# Side-chain replacements in a minibinder for a Chitinivorax protein

The target is a DUF5329 domain-containing protein from Chitinivorax.

Target sequence: MMNKPIMWVALAAAGLIGSAQAALDPDSAHEVEDLLKRMGQSGCTFVHNGDAHTAKEAVAHLRLKLEKAGHRLRTTEDFIDQLASKSNLTGRPYLLRCVGLPEMQSARWLRAELKWMRHRSAAE

Starting binder sequence: NLSDSDSNEYFAFMALSIISDDYDENGNISSEEFKYYKKLAAKAAKGDKKAAKELRKELKEIFKR

The predicted pose of the binder on its target:
Amino acid sequence: MMNKPIMWVALAAAGLIGSAQAALDPDSAHEVEDLLKRMGQSGCTFVHNGDAHTAKEAVAHLRLKLEKAGHRLRTTEDFIDQLASKSNLTGRPYLLRCVGLPEMQSARWLRAELKWMRHRSAAE
Amino acid sequence: NLSDSDSNEYFAFMALSIISDDYDENGNISSEEFKYYKKLAAKAAKGDKKAAKELRKELKEIFKR
């Protein structure tokens, strides 16, 4: 006679299906992954709150944000606008410097990159 | 790595996309200037190095104001 609570209820990992949580739709999930890969390969410098970071460091930061909050997103544009555009803490826009381009908000570059990706997909 | 042709097309497309967004949002560029930038981008995409250099210059000037 053991009053042993069934721990796997707490595993309400069930909540894992929590199911009503919209995740990125499948096409958007692929686009976000491709954006992150292209960002990491860009060689651009990213500026957060005045501090310069490598592209790979910036991608790692965005992957953490996506892991925590990606379930709230539906579209690639949601990712850019809500996660990749500005600091959660300070509200300051992320900036980026790429060779051949002026310094700009990272969101502008990401939107242009997304348009390029979609352009290439349409051309096959 | 991208081919030289793909690199030219990529840069021109990126530059024009960024200029287009600025034109739509801010109105810092006249419709005549935007038409000119579209022509520069088309030439740069085809490998015209002079057009590409000019497009880079114009993009920097737009972001300086």

All structures and outcomes here are predictions from computation, and none has been measured experimentally.

## Leucine in place of Asn26, tyrosine in place of Phe63

The template, meaning the best binder so far, is initially the starting sequence. Its Asn26 grazes target Arg108, while Phe63, in the third helix, rests against target Pro102, Met104 and Arg108. The predicted consequence of these replacements for complex formation is a large loss.

Leu26 has no lasting contact. Tyr63 keeps its neighbours and hydrogen-bonds to target Arg108, but binder Ile18 leaves target Ala112. The added hydroxyl may shift the packing, though either replacement could be responsible.

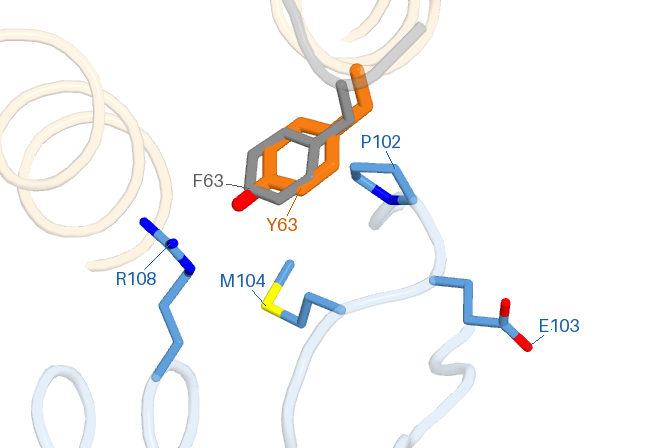
Tyrosine in place of Phe63 near target Pro102, Met104 and Arg108, with the old side chain gray, the new one orange and target residues blue. Dashes in these pictures mark polar contacts in a single prediction; the description keeps to bonds found in a majority of the models.

## Glutamate in place of Met14, aspartate in place of Glu25, glutamine in place of Phe63

In the binder's first helix, Met14 lies against target Trp109, Ala112 and Glu113, and Glu25 forms a salt bridge with target Arg108. Phe63 covers target Pro102, Met104 and Arg108. The mutant's computed affinity comes out far behind the template's.

No reliable complex emerges. Plausibly, Glu14 is repelled by target Glu113, while glutamine removes a nonpolar surface. The template stays.

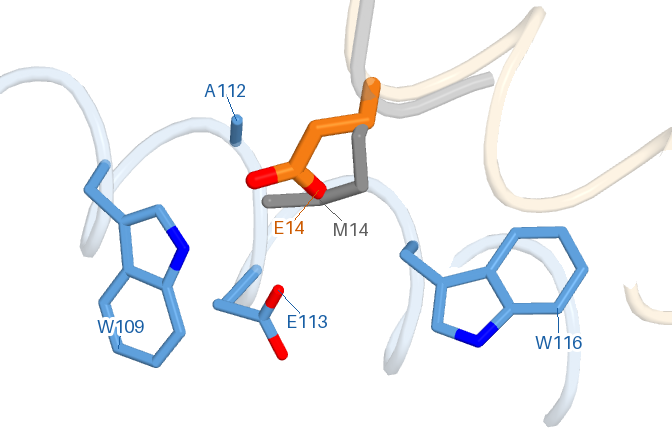
Glutamate in place of Met14, with target Trp109, Ala112, Glu113 and Trp116.

## Glutamate in place of Asp6, leucine in place of Phe63

Binder Asp6 only brushes target Arg120, whereas Phe63 sits on target Pro102, Met104 and Arg108. These replacements probably leave the modelled binder holding the target about as tightly.

Both new residues keep the old contacts, suggesting that leucine can stand in for the ring. Binder Phe11 reaches target Leu101, the Ile18 backbone hydrogen-bonds to target Arg108, and Glu25 loses its salt bridge. Neither replacement is carried forward.

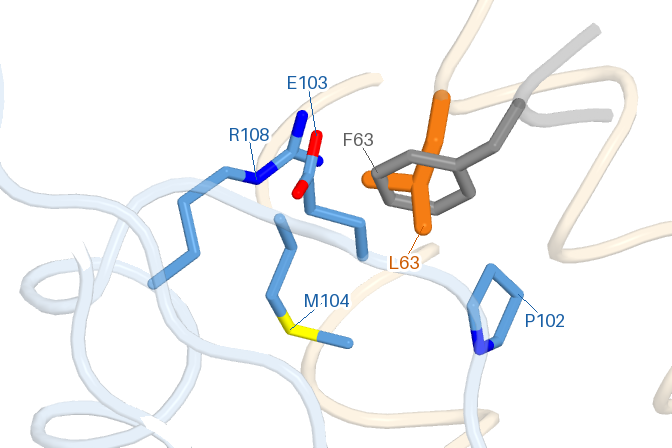
Leucine in place of Phe63, with target Pro102, Met104 and Arg108.

## Isoleucine in place of Tyr10, tryptophan in place of Asp22, tyrosine in place of Asn26

Binder Tyr10 hydrogen-bonds to target Glu113 and leans on it and Trp116. Asp22 pairs with target Arg108, which Asn26 skims. The predicted verdict on binding: greatly worsened.

The mutant finds no dependable placement. Isoleucine's side chain cannot donate a hydrogen bond and tryptophan has no charge, so losing these polar links is a likely cause.

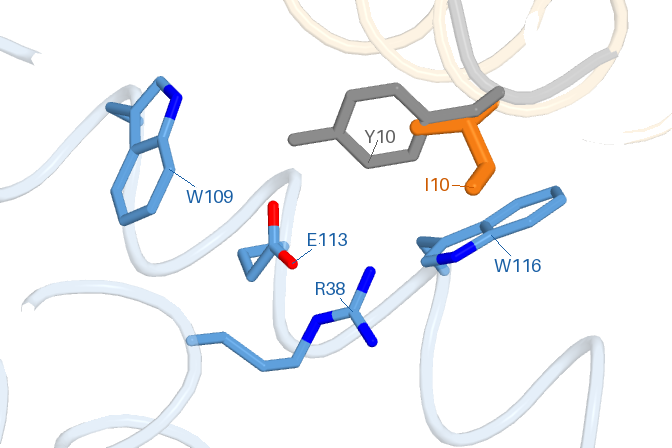
Isoleucine in place of Tyr10, laid onto the template's pose near target Glu113 and Trp116.

## Alanine in place of Met14, phenylalanine in place of Arg56

Binder Met14 spans target Trp109, Ala112 and Glu113, and Arg56 meets target loop residue Gly100. With these replacements, the binder is expected to bind much less avidly.

Its position on the target becomes uncertain. Alanine may leave a hollow where methionine sat, although the effect of Phe56 cannot be separated out.

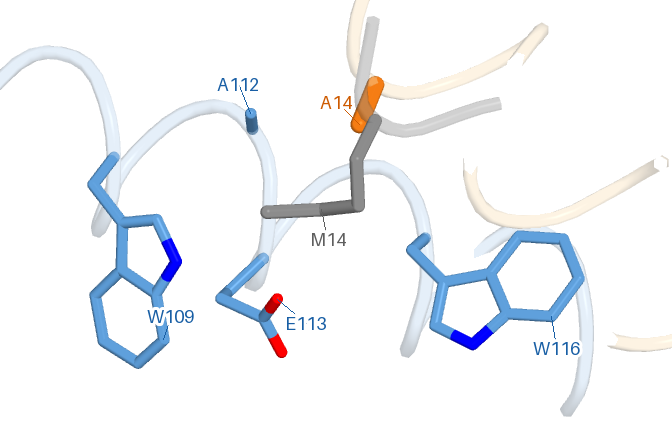
Alanine in place of Met14, with target Trp109, Ala112 and Glu113.

## Glutamate in place of Asp6, histidine in place of Tyr10

Binder Asp6 sits at the fringe of target Arg120. Tyr10 contacts target Trp116 and Glu113, hydrogen-bonding to the latter. For complex formation, the computed result is a gain, and this mutant becomes the template.

His10 retains the hydrogen bond and the Trp116 contact, while Glu6 lightly touches target Trp116 and Arg120. Again binder Phe11 reaches target Leu101, and the Ile18 backbone bonds to target Arg108 as Glu25 lets go. These shifts and Glu6 also appeared in the neutral Leu63 mutant, hinting that the compact histidine ring helps, though it is never tried alone.

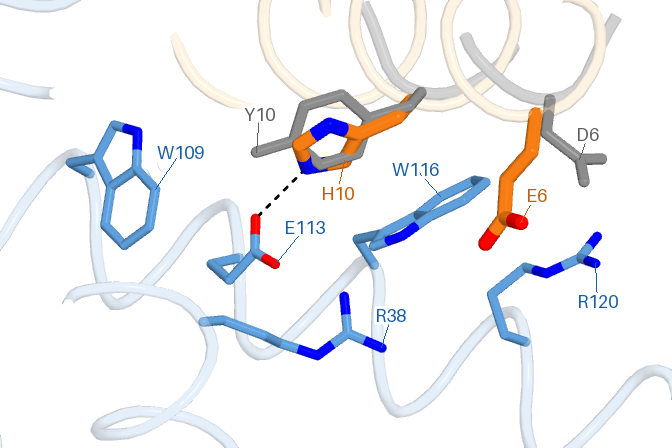
Histidine in place of Tyr10 and glutamate in place of Asp6, with target Glu113, Trp116 and Arg120.

## Glutamate in place of Phe11, glycine in place of Ser17

The new template's Phe11 touches target Leu101, and its Ser17 fits against target Ala112. Set against that template, the mutant's predicted affinity falls far behind.

Glu11 makes no sustained contact, and Gly17 only grazes target Ala112 and Lys115. Glycine may both loosen this close fit and destabilize the binder's helix, with the new charge another possible cost.

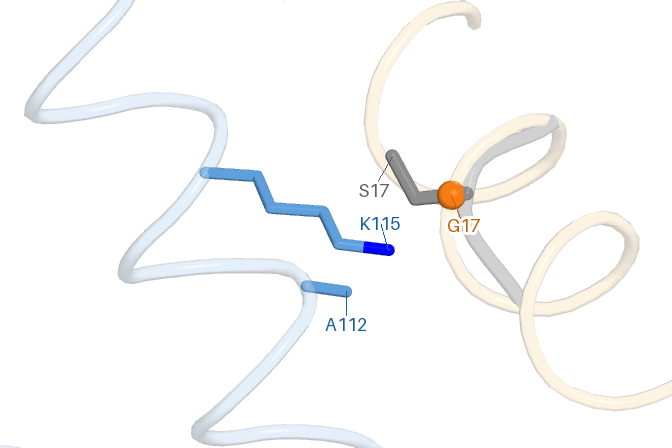
Glycine in place of Ser17, with target Ala112 and Lys115.

## Glycine in place of Phe11, glutamate in place of Arg56, isoleucine in place of Phe63

Binder Phe11 and Arg56 meet target Leu101 and Gly100, respectively, and Phe63 covers target Pro102, Met104 and Arg108. The replacements probably leave the modelled binder attached less tightly.

Gly11 loses contact, Glu56 keeps it, and Ile63 holds only target Met104. Binder Lys60 gains target Pro102, but Ile18 loses target Leu101 and its backbone bond to Arg108. Thinner coverage of the target loop may explain the decline.

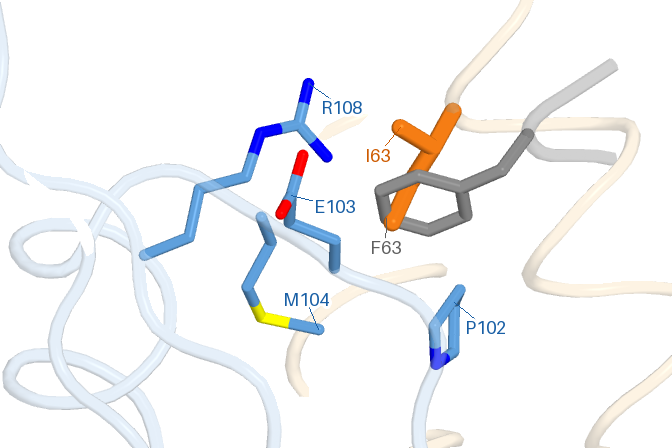
Isoleucine in place of Phe63, with target Pro102, Met104 and Arg108.

## Asparagine in place of Phe11, glutamate in place of Asp21, valine in place of Leu59

Binder Phe11 adjoins target Leu101, Asp21 forms a salt bridge with target Lys115, and Leu59 rests on target Pro102. The verdict on computed binding: about steady, so the template remains.

Asn11 has no regular partner, suggesting that the Phe11 contact is dispensable. Val59 still reaches target Pro102. The longer Glu21 switches to target Arg108 and Arg111, so this basic patch seems to offer an acid alternative partners.

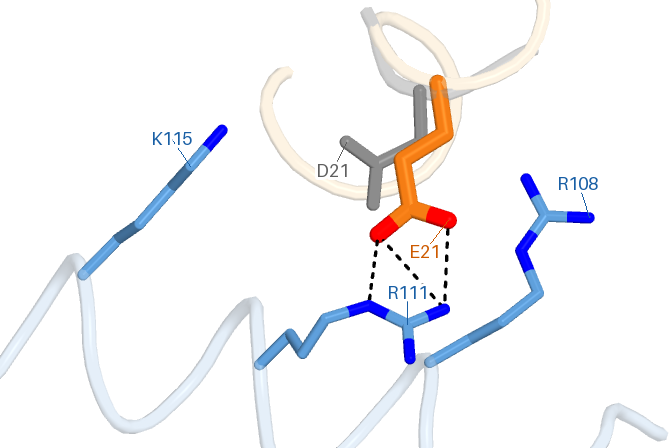
Glutamate in place of Asp21, with target Arg108, Arg111 and Lys115.

## Tyrosine in place of Phe13, histidine in place of Met14

Binder Phe13 nestles against target Lys115, Trp116 and His119, and Met14 against target Trp109, Ala112 and Glu113. So altered, the binder is predicted to bind less avidly.

Both keep their neighbours, and His14 adds hydrogen bonding involving the backbone of target Trp109 and Glu113. However, binder Phe11 and Ile18 lose target Leu101. The new bonds may not repay the cost of burying more polar groups.

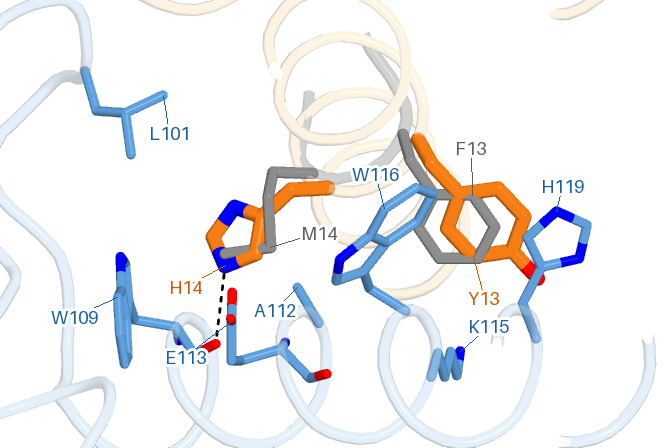
Histidine in place of Met14 and tyrosine in place of Phe13, with target Trp109, Ala112, Glu113, Lys115, Trp116 and His119.

## Leucine in place of Glu9, serine in place of Phe13, tyrosine in place of Phe63

The template's Glu9 touches target Trp116 and pairs with Arg120. Phe13 meets target Lys115, Trp116 and His119, and Phe63 meets target Pro102, Met104 and Arg108. The modelled effect on complex formation is a large loss.

Leu9 and Ser13 keep only target Trp116, and Tyr63 only target Pro102. Losing a salt bridge along with so much packing probably weakens several parts of the interface together.

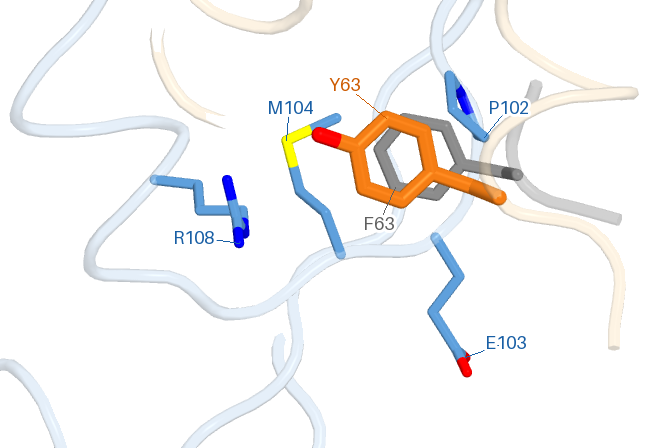
Tyrosine in place of Phe63, with target Pro102, Met104 and Arg108.

## Lysine in place of Glu6, asparagine in place of His10, histidine in place of Arg56

Binder Glu6 skims target Trp116 and Arg120, His10 bonds to target Glu113 and leans on Trp116, and Arg56 touches target Gly100. The mutant's expected affinity trails the template's by a wide margin.

No arrangement of the complex is convincing. Lys6 may repel target Arg120, and asparagine, though able to hydrogen-bond, offers target Trp116 no ring.

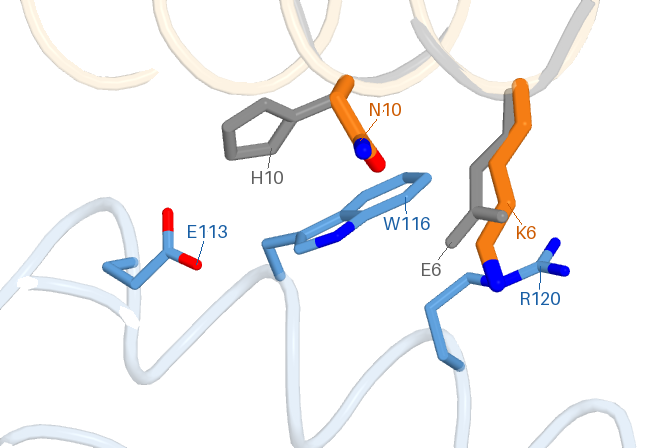
Asparagine in place of His10 and lysine in place of Glu6, laid onto the template's pose near target Glu113, Trp116 and Arg120.

## Threonine in place of Phe13 and of Asp22

Binder Phe13 contacts target Lys115, Trp116 and His119, while Asp22 balances the charge of target Arg108. The threonines probably leave a much looser predicted grip.

Thr13 no longer reaches target His119. Thr22 touches and hydrogen-bonds to target Arg108, and binder Glu25 regains its salt bridge there, but Ile18 loses its backbone bond and target Leu101. The substitute links apparently cannot make up for the missing ring and acid.

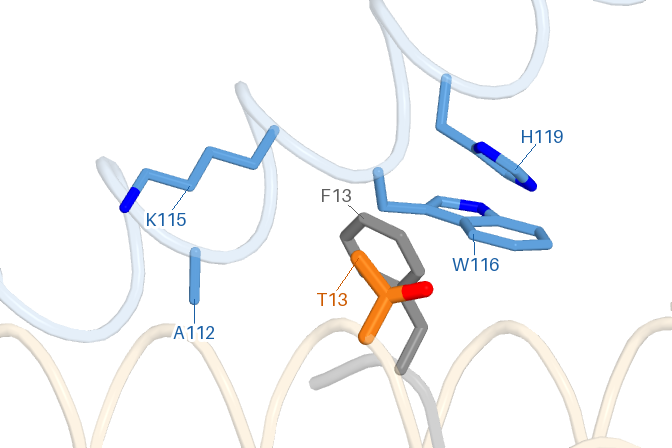
Threonine in place of Phe13, with target Lys115, Trp116 and His119.

## Arginine in place of Glu6, tyrosine in place of Phe13, glutamine in place of Asp22

Binder Glu6 lies just within reach of target Trp116 and Arg120, Phe13 abuts target Lys115, Trp116 and His119, and Asp22 pairs with target Arg108. Binding, as modelled: sharply worsened.

Tyr13 keeps its neighbours, but Arg6 loses touch and Gln22 scarcely meets target Arg108, where binder Ile18 trades its backbone bond for packing. Removing acids that face target arginines is a plausible cause.

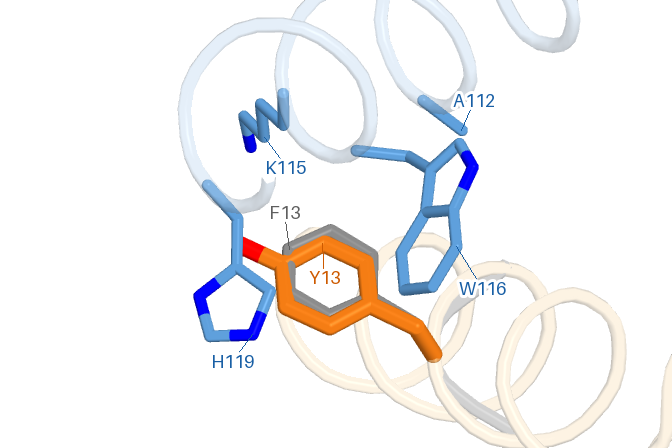
Tyrosine in place of Phe13, with target Lys115, Trp116 and His119.

## Isoleucine in place of His10, tyrosine in place of Phe11, leucine in place of Phe13

Binder His10 bonds to target Glu113 and shares target Trp116 with Phe13, which also meets target Lys115 and His119. Phe11 touches target Leu101. With these replacements, far less avid binding is expected.

As with the earlier Ile10 mutant, no trustworthy complex forms. The missing hydrogen bond and the removal of the rings beside target Trp116 may both matter.

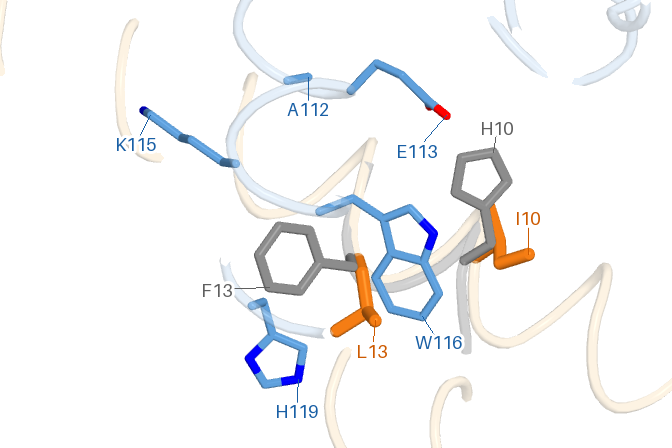
Leucine in place of Phe13 and isoleucine in place of His10, laid onto the template's pose near target Glu113, Trp116 and His119.

## Lysine in place of Phe11, histidine in place of Met14, alanine in place of Asp21

Binder Phe11 borders target Leu101, Met14 covers target Trp109, Ala112 and Glu113, and Asp21 pairs with target Lys115. The computed consequence for complex formation is a loss.

Lys11 and Ala21 make no lasting contacts. His14 keeps methionine's neighbours and bonds to the backbone of target Trp109, but binder Ile18 again leaves target Leu101 and also drops its bond to Arg108. The lost salt bridge and a more polar position 14 may share the blame.

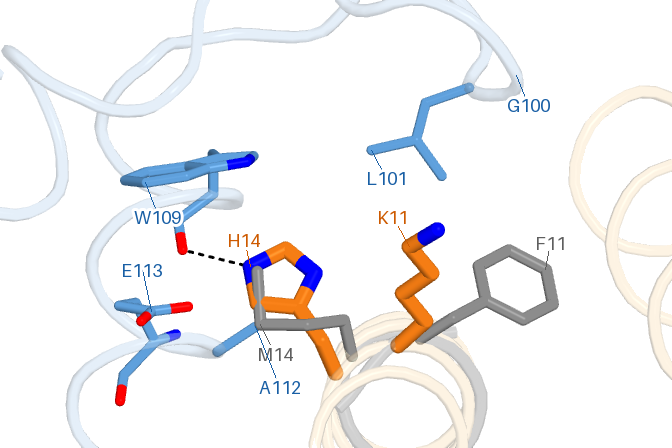
Histidine in place of Met14 and lysine in place of Phe11, with target Leu101, Trp109, Ala112 and Glu113.

## Asparagine in place of His10, glutamate in place of Asp22, leucine in place of Phe63

Binder His10 engages target Glu113 and Trp116, Asp22 pairs with target Arg108, and Phe63 lies over target Pro102, Met104 and Arg108. In predicted affinity, the mutant comes out far behind.

Its placement is unresolved. Leu63 was tolerated earlier, so suspicion falls on Asn10, which again accompanies a large loss, or on the extra length of Glu22.

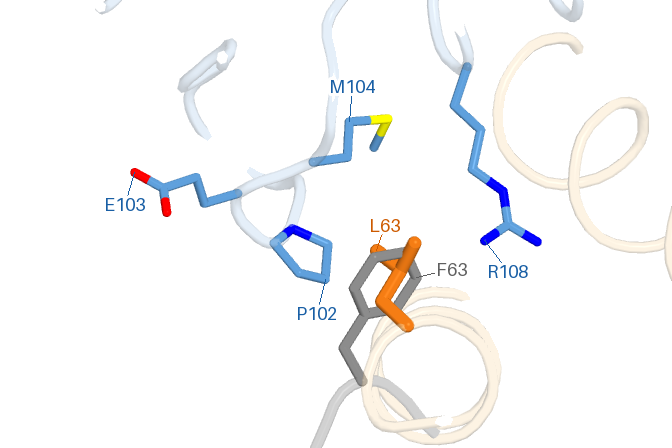
Leucine in place of Phe63, with target Pro102, Met104 and Arg108.

## Proline in place of Ser17, threonine in place of Asp22, isoleucine in place of Leu59

Binder Ser17 meets target Ala112, Asp22 pairs with target Arg108, and Leu59 touches target Pro102. These replacements probably leave the modelled complex much weaker.

The binder has no well-defined position. Proline lacks the backbone hydrogen a helix needs and may kink the main contact helix, while Thr22 removes a charge.

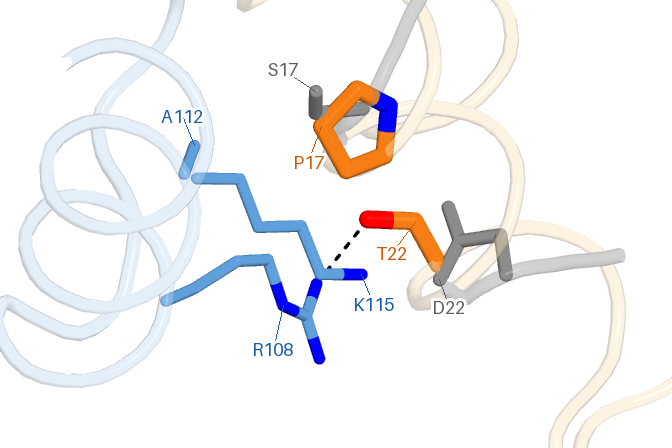
Proline in place of Ser17 and threonine in place of Asp22, with target Arg108, Ala112 and Lys115.

## Isoleucine in place of Met14, proline in place of Lys49, arginine in place of Ala52

Binder Met14 lies against target Trp109, Ala112 and Glu113. Lys49 and Ala52, in the third helix, have no regular contact with the target. The predicted verdict on binding: improved, and this mutant becomes the template.

Ile14 keeps target Ala112 and Glu113, while Pro49 and Arg52 remain without partners. Binder Lys60 gains target Pro102, and Phe63 gains target Leu95. Ile18 now packs against target Arg108, giving up its backbone bond and target Leu101, and Glu9 leaves target Trp116. The branched, nonpolar isoleucine may seat the helices better, but the other replacements could act through the fold, and the contacts do not settle the cause.

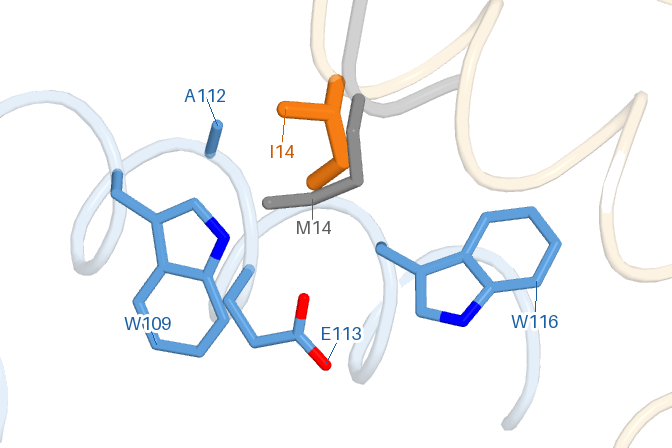
Isoleucine in place of Met14, with target Trp109, Ala112 and Glu113.

## What this target wants from a binder

The best design carries Glu6, His10, Ile14, Pro49 and Arg52. It is predicted to bind better than the starting binder, with a confidently modelled interface.

Final binder sequence: NLSDSESNEHFAFIALSIISDDYDENGNISSEEFKYYKKLAAKAAKGDPKARKELRKELKEIFKR

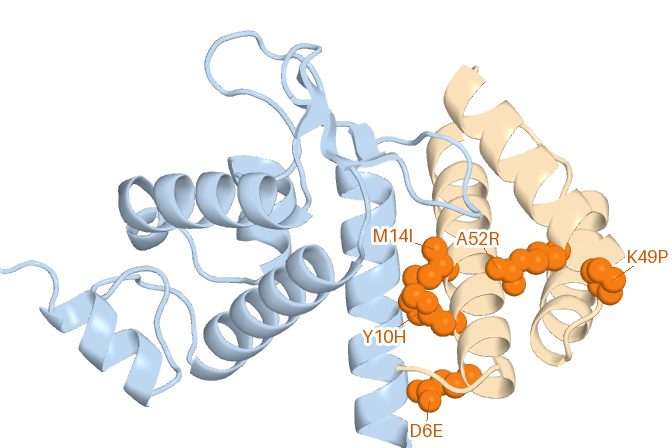
The whole final complex, with the target pale blue, the binder pale orange and side chains that differ from the start as orange spheres.

Along the binder's first helix, the predictions favor a hydrogen-bonding ring at position 10 for target Glu113 and Trp116, and phenylalanine at 13 for target Lys115, Trp116 and His119. Around target Ala112, they favor a substantial nonpolar side chain at 14, a small serine at 17 and the isoleucine at 18, which was never varied. Acids suit the target's basic residues: in the final model, binder Glu6 pairs with target Arg120, Asp21 with Lys115, and Asp22 with Arg108.

In the third helix, the predictions favor nonpolar side chains at 59 and 63 against the target loop around Pro102 and Met104, with valine and leucine tolerated at those respective positions. Binder position 11 seems less essential.

The predictions disfavor mutants with a positive charge at binder position 6, no ring at 10 or 13, a tiny or polar residue at 14, glycine or proline at 17, anything tried besides aspartate at 22, or tyrosine at 63. Because every mutant combines replacements, these preferences remain inferences.